The target is Mobile element protein from Methanosarcina.

Target sequence: MDVDTVLGYLSKIDMSNLRVTHHFETRANERKNDIHPDVNGIYDIIFNEKPVGILKQNADTFKLYYNLGEEHDLIIIISVKNSNPIIINLVTCFLVDSKKRRRGDASELTGE

Starting binder sequence: QNNIDFSDLYEGEQDFVVELFDKSLGKELFVVIDDKNPEKEDDDAPRTFEFWFYDAETFELLRKETLYITKRQLIDYLESLAQ

Predicted starting complex, target first:
């Protein structure tokens, strides 16, 4: 599955398409602060924000970059299973400096 | 032969994710690896890595492991699992 297809799915999904690993819950709760969102804040970002970058890491693994203010991006790593309906597994999340942002191979479509 | 891309391990990111086929289990694994000592900037210094091993098909957690190893030893470990 390519990054453009994943971007299309991200605009259409709801809670029924998401699966959350125990690792994701643990790390989202441990890392939450004034900048890093908790699990519910991450759901709001996924449903209401457009990624500023998408990088394909493996056959089913994607790294999503979401902007959080001037100095940070939130990375969300997902695994996408091409099923009916589509399932997106939330694997982990962490902050990075926005200067280290990688837009990935689909940046011409997502660079809008 | 390994199909694992280790480039992100040296990018200073807090978590590292790999997909690998474990021949001894006969399963594809999804492994999340947390660097518990991200303040250590020396890539050659050992640090605590926490491993969460998932069945890549079902996303069931199979086991957790903690090792105090260098990034080089981490690569060797993951490559040995992929054998």
């Amino acid at each position: 599955m390519d990054v453009d297809t994943v971007l299309g799915y991200l605009s259409k999904i709801d809670m029924s398409n998401l699966r959350v690993t125990h690792h994701f819950e643990t790390r989202a709760n441990e890392r939450k602060n004034d900048i890093h969102p908790d699990v519910n804040g991450i759901y709001d970002i996924i449903f209401n924000e457009k990624p500023v970058g998408i990088l394909k890491q493996n056959a089913d693994t994607f790294k999503l970059y979401y902007n959080l203010g001037e100095e940070h991006d939130l990375i969300i790593i997902i695994s996408v299973k091409n099923s009916n309906p589509i399932i997106i597994n939330l694997v982990t999340c962490f902050l990075v400096d926005s200067k280290k942002r990688r837009r990935g191979d689909a940046s011409e479509l997502t660079g809008e | 032969q390994n199909n694992i891309d280790f480039s992100d391990l040296y990018e200073g990111e807090q978590d590292f994710v790999v997909e690998l086929f474990d021949k001894s289990l006969g399963k594809e694994l999804f492994v999340v690896i947390d660097d518990k000592n991200p303040e250590k900037e020396d890539d050659d210094a050992p640090r605590t890595f926490e491993f969460w091993f998932y069945d890549a098909e079902t996303f069931e957690l199979l086991r957790k492991e903690t090792l105090y190893i260098t990034k080089r030893q981490l690569i060797d470990y993951l490559e040995s699992l992929a054998q």

All structures and binding outcomes here were predicted, and none was measured.

The first variant made the mutations Q14K/D34E in the starting binder. Binder Q14 had rested against target R31 and F94, while D34 had hydrogen-bonded to target H23 and formed a salt bridge with R27. The prediction was that these changes would compromise binding. No reliable bound structure emerged, though a lysine near target R31 might have been repelled. The starting design remained the template, the best design so far and the base for further mutations.

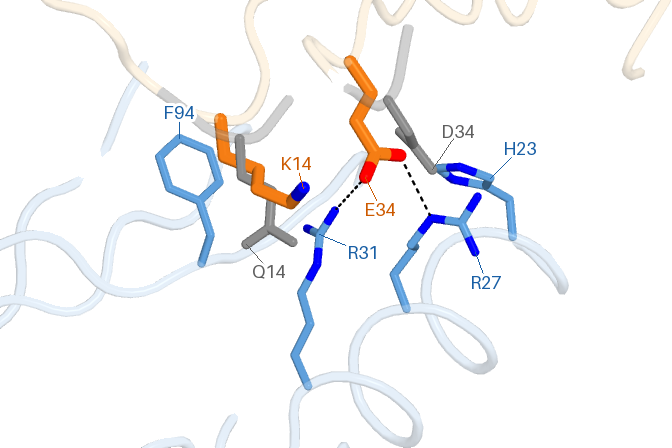
Q14K/D34E is shown with old side chains in gray, new ones in orange, and target H23, R27, R31 and F94 in blue. Only one of the repeated predictions is pictured each time, with dashes for its possible hydrogen bonds; the text goes by what most predictions agree on, which may be fewer bonds.

E13I/E19D changed two binder glutamates. E13 had paired with target K63 and touched F94, and E19 had touched target N58 and hydrogen-bonded to T61. The pair pushed predicted binding downward and was dropped. I13 and D19 kept the packing but lost both polar links, a plausible cost of removing one charge and shortening the other's reach.

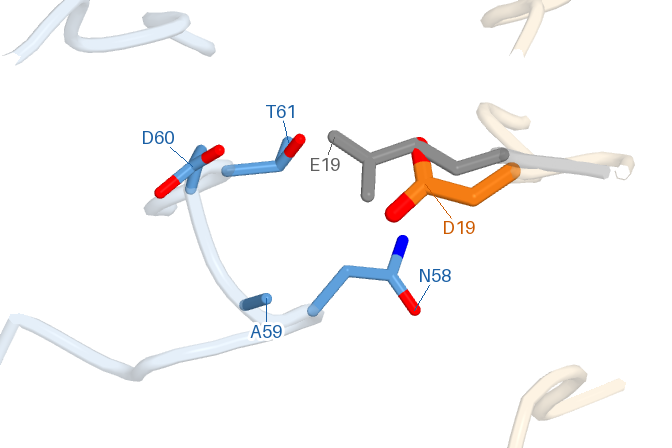
E19D is shown beside target N58, D60 and T61.

V17F/E19D combined the same shortening with a larger residue at binder V17, which had touched target I77. Swapped into the template, it severely impaired modelled binding and was discarded. The binder could not be placed with confidence, perhaps because the ring needed more room than the site offered.

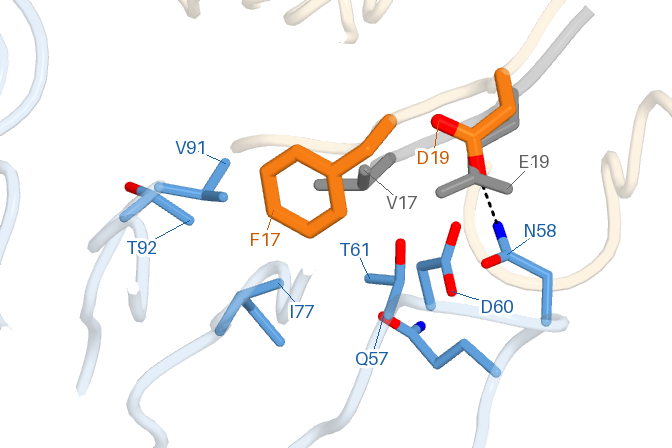
V17F/E19D is shown near target N58, T61, I77 and V91.

V18T added a hydroxyl at a binder strand position with no steady target contact. Binding would probably have been about the same, so the template stood. T18 only grazed target N58, and binder E19 lost its contacts with target N58 and T61 at no evident cost.

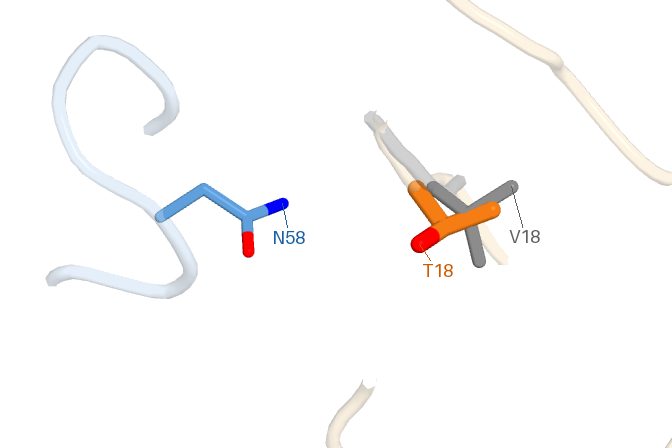
V18T is shown next to target N58.

E19N/D34E removed a binder charge near target D60 and lengthened the aspartate that had held target H23 and R27. Basically, it moved predicted binding nowhere and was not kept. N19 hydrogen-bonded to target N58 and T61, and E34 paired with target R27 and R31. These gains may have been offset by the lost bond to target H23 and reduced packing from binder F30 and F59.

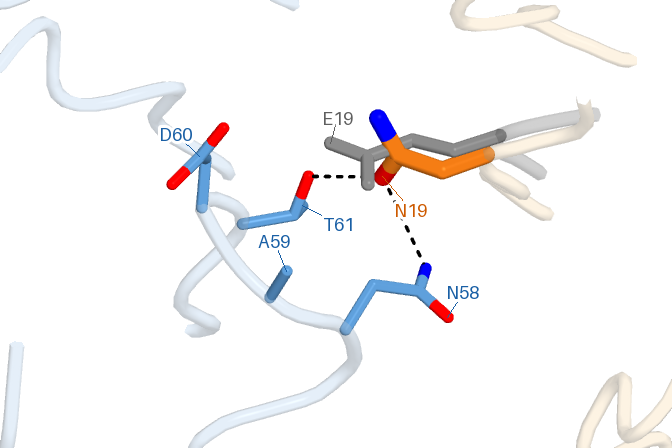
E19N is shown with target N58, D60 and T61.

V17L/F59I altered the binder valine on target I77 and a loop phenylalanine that had lain across target T21, S79, K81 and N89. In the template, it weakened computed binding and was set aside. L17 shifted to target T61 and V91, while I59 reached only N89. Leaving target I77 may have mattered, but the mutations were not tested separately.

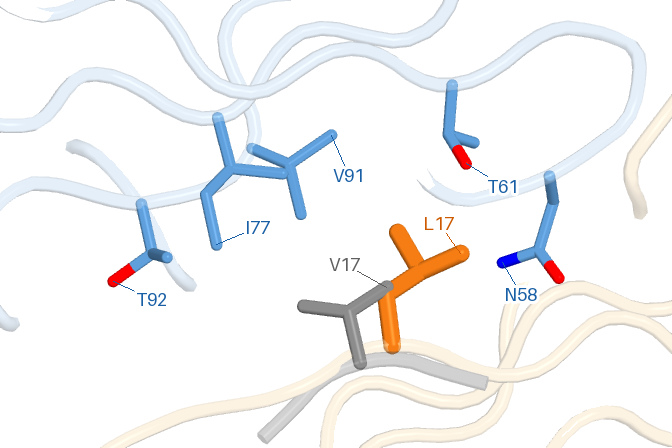
V17L is shown among target T61, I77 and V91.

F30L/W52N replaced two aromatics on the binder's strands. F30 had covered target T61, S79 and V91, and W52 had leaned on target H22 and H23. Binding was predicted to improve, and this variant became the template. L30 touched only target V91, N52 scarcely reached H23, and binder D34 traded target H23 for a salt bridge with R31. With so much packing lost, the contacts did not readily explain the gain.

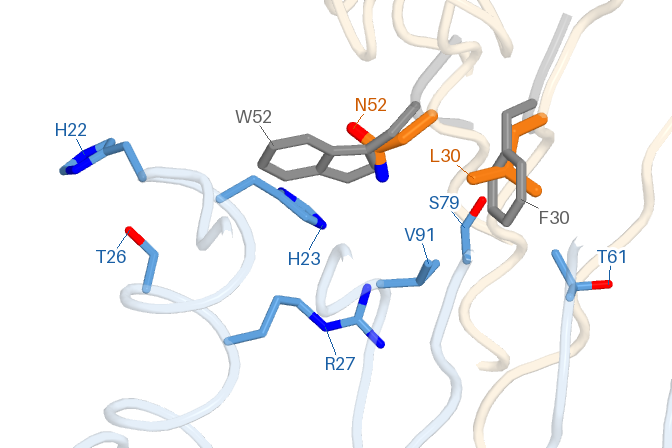
F30L/W52N is shown with target H22, H23, T61, S79 and V91.

E11K/D15E changed binder E11, whose backbone had bonded to target K100, and D15, which had paired with target R27 and R31, hydrogen-bonded to T92 and touched F94. It drove expected binding down and was dropped. E15 kept those partners and added target H23, but K11 sat near target K63. Repulsion between the lysines, or the longer acid disturbing its neighbours, could have been responsible.

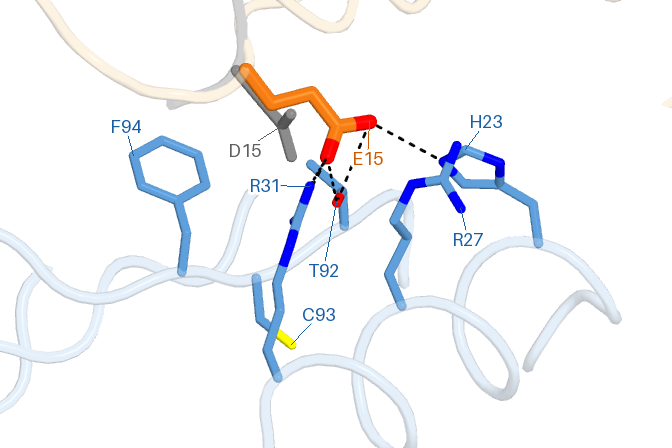
D15E is shown near target H23, R27, R31 and T92.

D15L/V17N made that same aspartate nonpolar and put an amide where binder V17 had touched target I77 and V91. Introduced into the template, it sharply impaired predicted binding and was discarded. There was no dependable bound model, but both mutations seemed mismatched, since leucine cannot pair with arginine and asparagine is costly to bury against hydrocarbon.

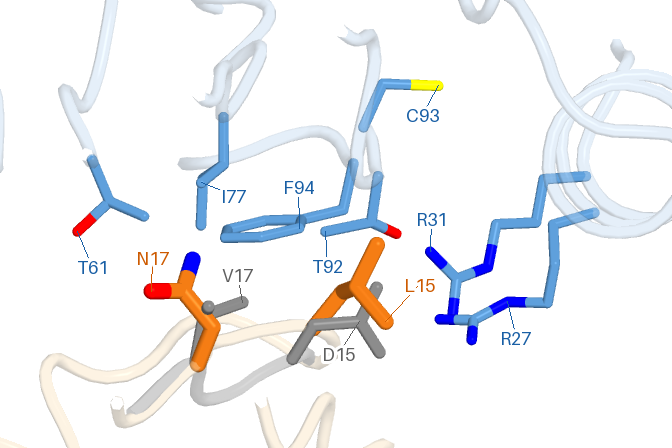
D15L/V17N is laid onto the earlier design's pose, near target R27, R31, I77 and T92.

Q14S/F59M changed two binder loops, where Q14 had touched target R31 and F94, and F59 by then touched only N89. Binding would probably have suffered, so the template stayed. M59 reached target T21 and N89, but S14 only brushed R31 and F94, suggesting that serine offered too little surface there.

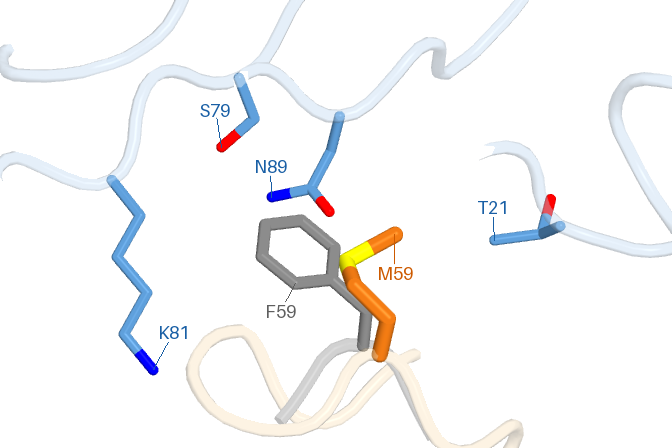
F59M is shown beside target T21, S79, K81 and N89.

Q14Y/D34E placed an aromatic ring at the binder position facing target R31 and F94, and lengthened the acid paired with R31. It pushed computed binding far downward and was rejected. No trustworthy complex was obtained, so crowding by the tyrosine was only a guess.

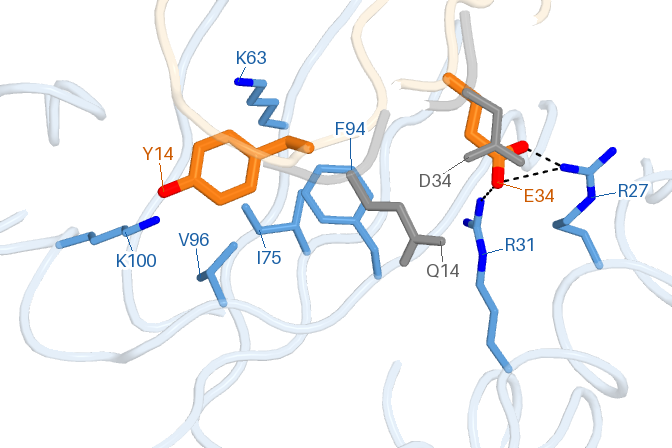
Q14Y/D34E is shown with target R27, R31, F94 and V96.

N52W/F59M restored the binder tryptophan where N52 had hardly met target H23, and replaced the phenylalanine on target N89. Swapped in, it boosted predicted binding and became the template. W52 lay against target H22, H23 and T26, M59 kept N89, and binder V32 and D34 regained target H23. Renewed packing around that histidine was a likely reason, although neither mutation was tested alone.

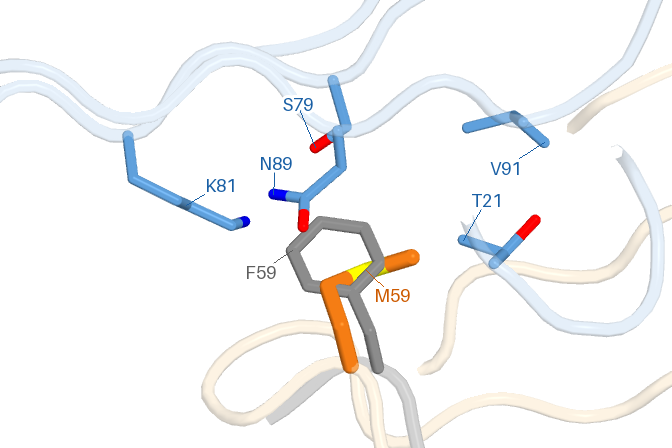
F59M is shown near target T21, N89 and V91.

D15E/V18T lengthened the binder aspartate on target R31, T92 and F94, and altered the valine that grazed target N58. The models suggested that binding would be badly compromised, and the pair was dropped. E15 gained target H23 and R27, and T18 still only grazed N58. However, binder Q14 lost target R31 and F94, and binder D8 lost its bond to Q57, which may have outweighed the gains.

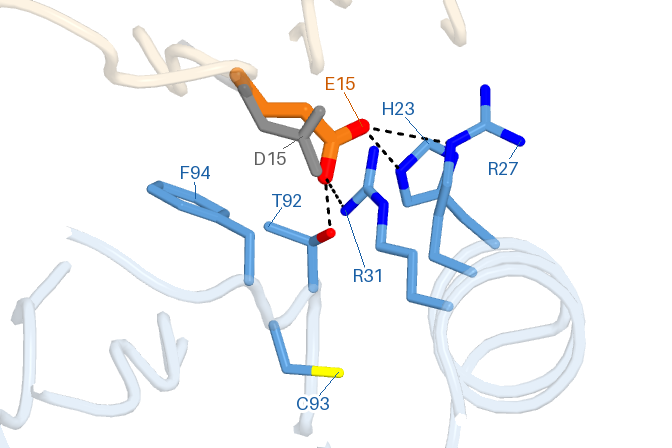
D15E is shown among target H23, R27, R31, T92 and F94.

D15E was then tried alone, starting from the same contacts with target R31, T92 and F94. It lowered predicted binding, though less than the pair had, and was not kept. E15 held target R31 and T92 and bonded to H23, but binder E13 lost target K63 and F94, and Q14 lost R31. One extra methylene apparently unsettled the preceding loop.

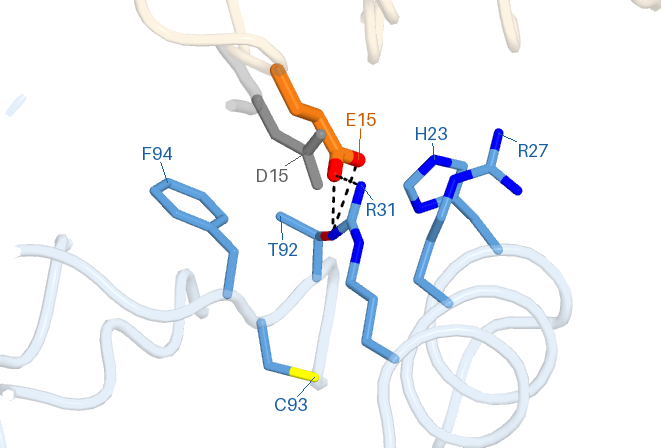
D15E is shown with target H23, R31, T92 and F94.

D15F/V32N replaced that aspartate and the binder valine resting on target H23. Placed in the template, it greatly impaired modelled binding and was discarded. F15 lay against target R31 and F94, and N32 bonded to the backbone of target V91. These contacts probably could not replace the aspartate's salt bridge and hydrogen bond, especially as binder E13 and Q14 also lost contacts.

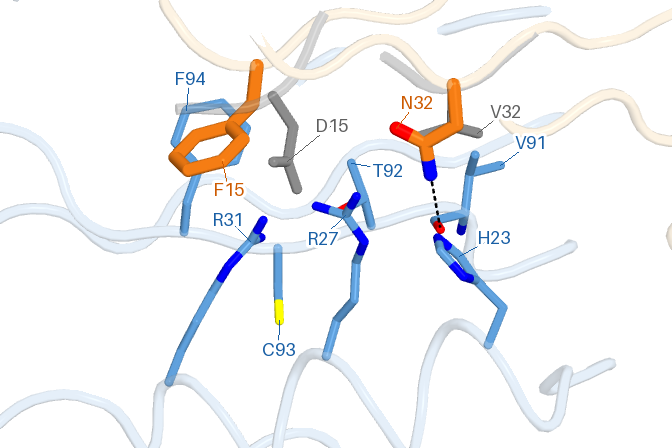
D15F/V32N is shown near target H23, R31, V91, T92 and F94.

Q14P put proline in the binder loop where glutamine had touched target R31 and F94. Binding would probably have improved, and the variant became the template. P14 kept both contacts, while binder E13 gained target V96 and E19 bonded to the backbone of target D60. Proline restricts the backbone, so it may have held the loop in a shape suited to this surface.

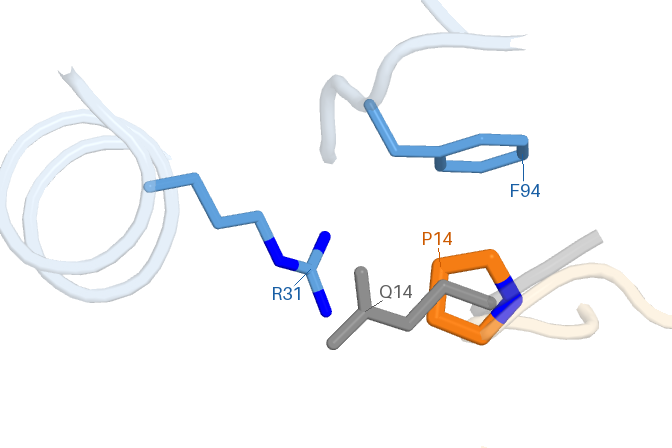
Q14P is shown beside target R31 and F94.

V18T was tried on this template, where binder V18 just skimmed target N58. It pushed predicted binding steeply downward and was rejected. T18 skimmed the same residue, so the contacts left the drop unexplained. The mutation had been about neutral in the starting design, so its effect appeared to depend on the surrounding sequence.

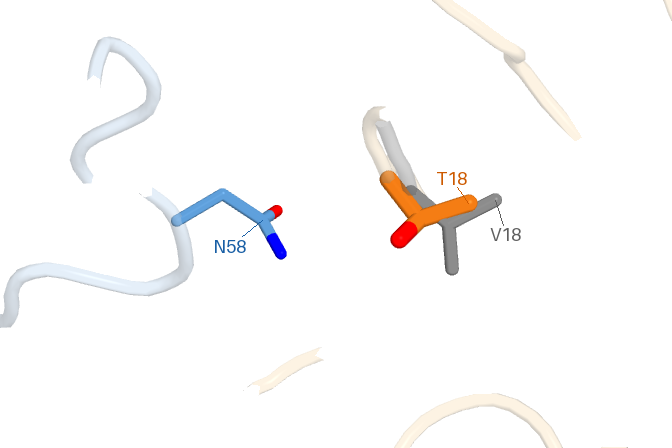
V18T is shown with target N58.

The best design overall carried Q14P/F30L/F59M, with W52 restored. It was predicted to bind far better than the start, and its interface was modelled with confidence.

Final binder sequence: QNNIDFSDLYEGEPDFVVELFDKSLGKELLVVIDDKNPEKEDDDAPRTFEFWFYDAETMELLRKETLYITKRQLIDYLESLAQ

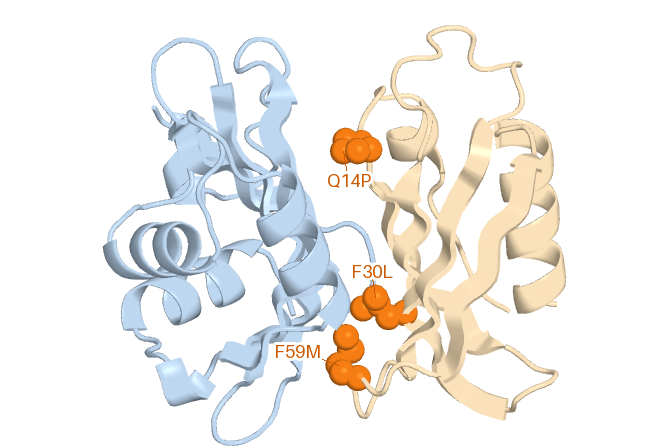
The whole final complex is shown with the target in pale blue, the binder in pale orange and the Q14P/F30L/F59M side chains as orange spheres.

For this target, the predictions favored a short acid at binder position 15, pairing with target R31 and hydrogen-bonding to T92. Just before it, they favored proline at 14 against target R31 and F94, with acids at 8 and 13 meeting target K63. Modest nonpolar side chains suited the target's strands: binder V17 on I77 and V91, L30 on V91, and M59 on N89. Target H23 was surrounded by binder V32, D34 and the aromatics W52 and Y54, while binder D34 and E50 paired with target R27, and binder E19 hydrogen-bonded to target T61. Several of these residues were never varied, or varied only in pairs, so their individual worth was less certain.

The predictions went against lengthening binder D15 and against threonine at 18 in the final design. On the weaker evidence of paired mutations, they also disfavored nonpolar residues at 15, larger or polar residues at 17, and lysine, serine or tyrosine at 14. Above all, they favored keeping the binder's loop seated on target R31 and F94 over adding contacts nearby.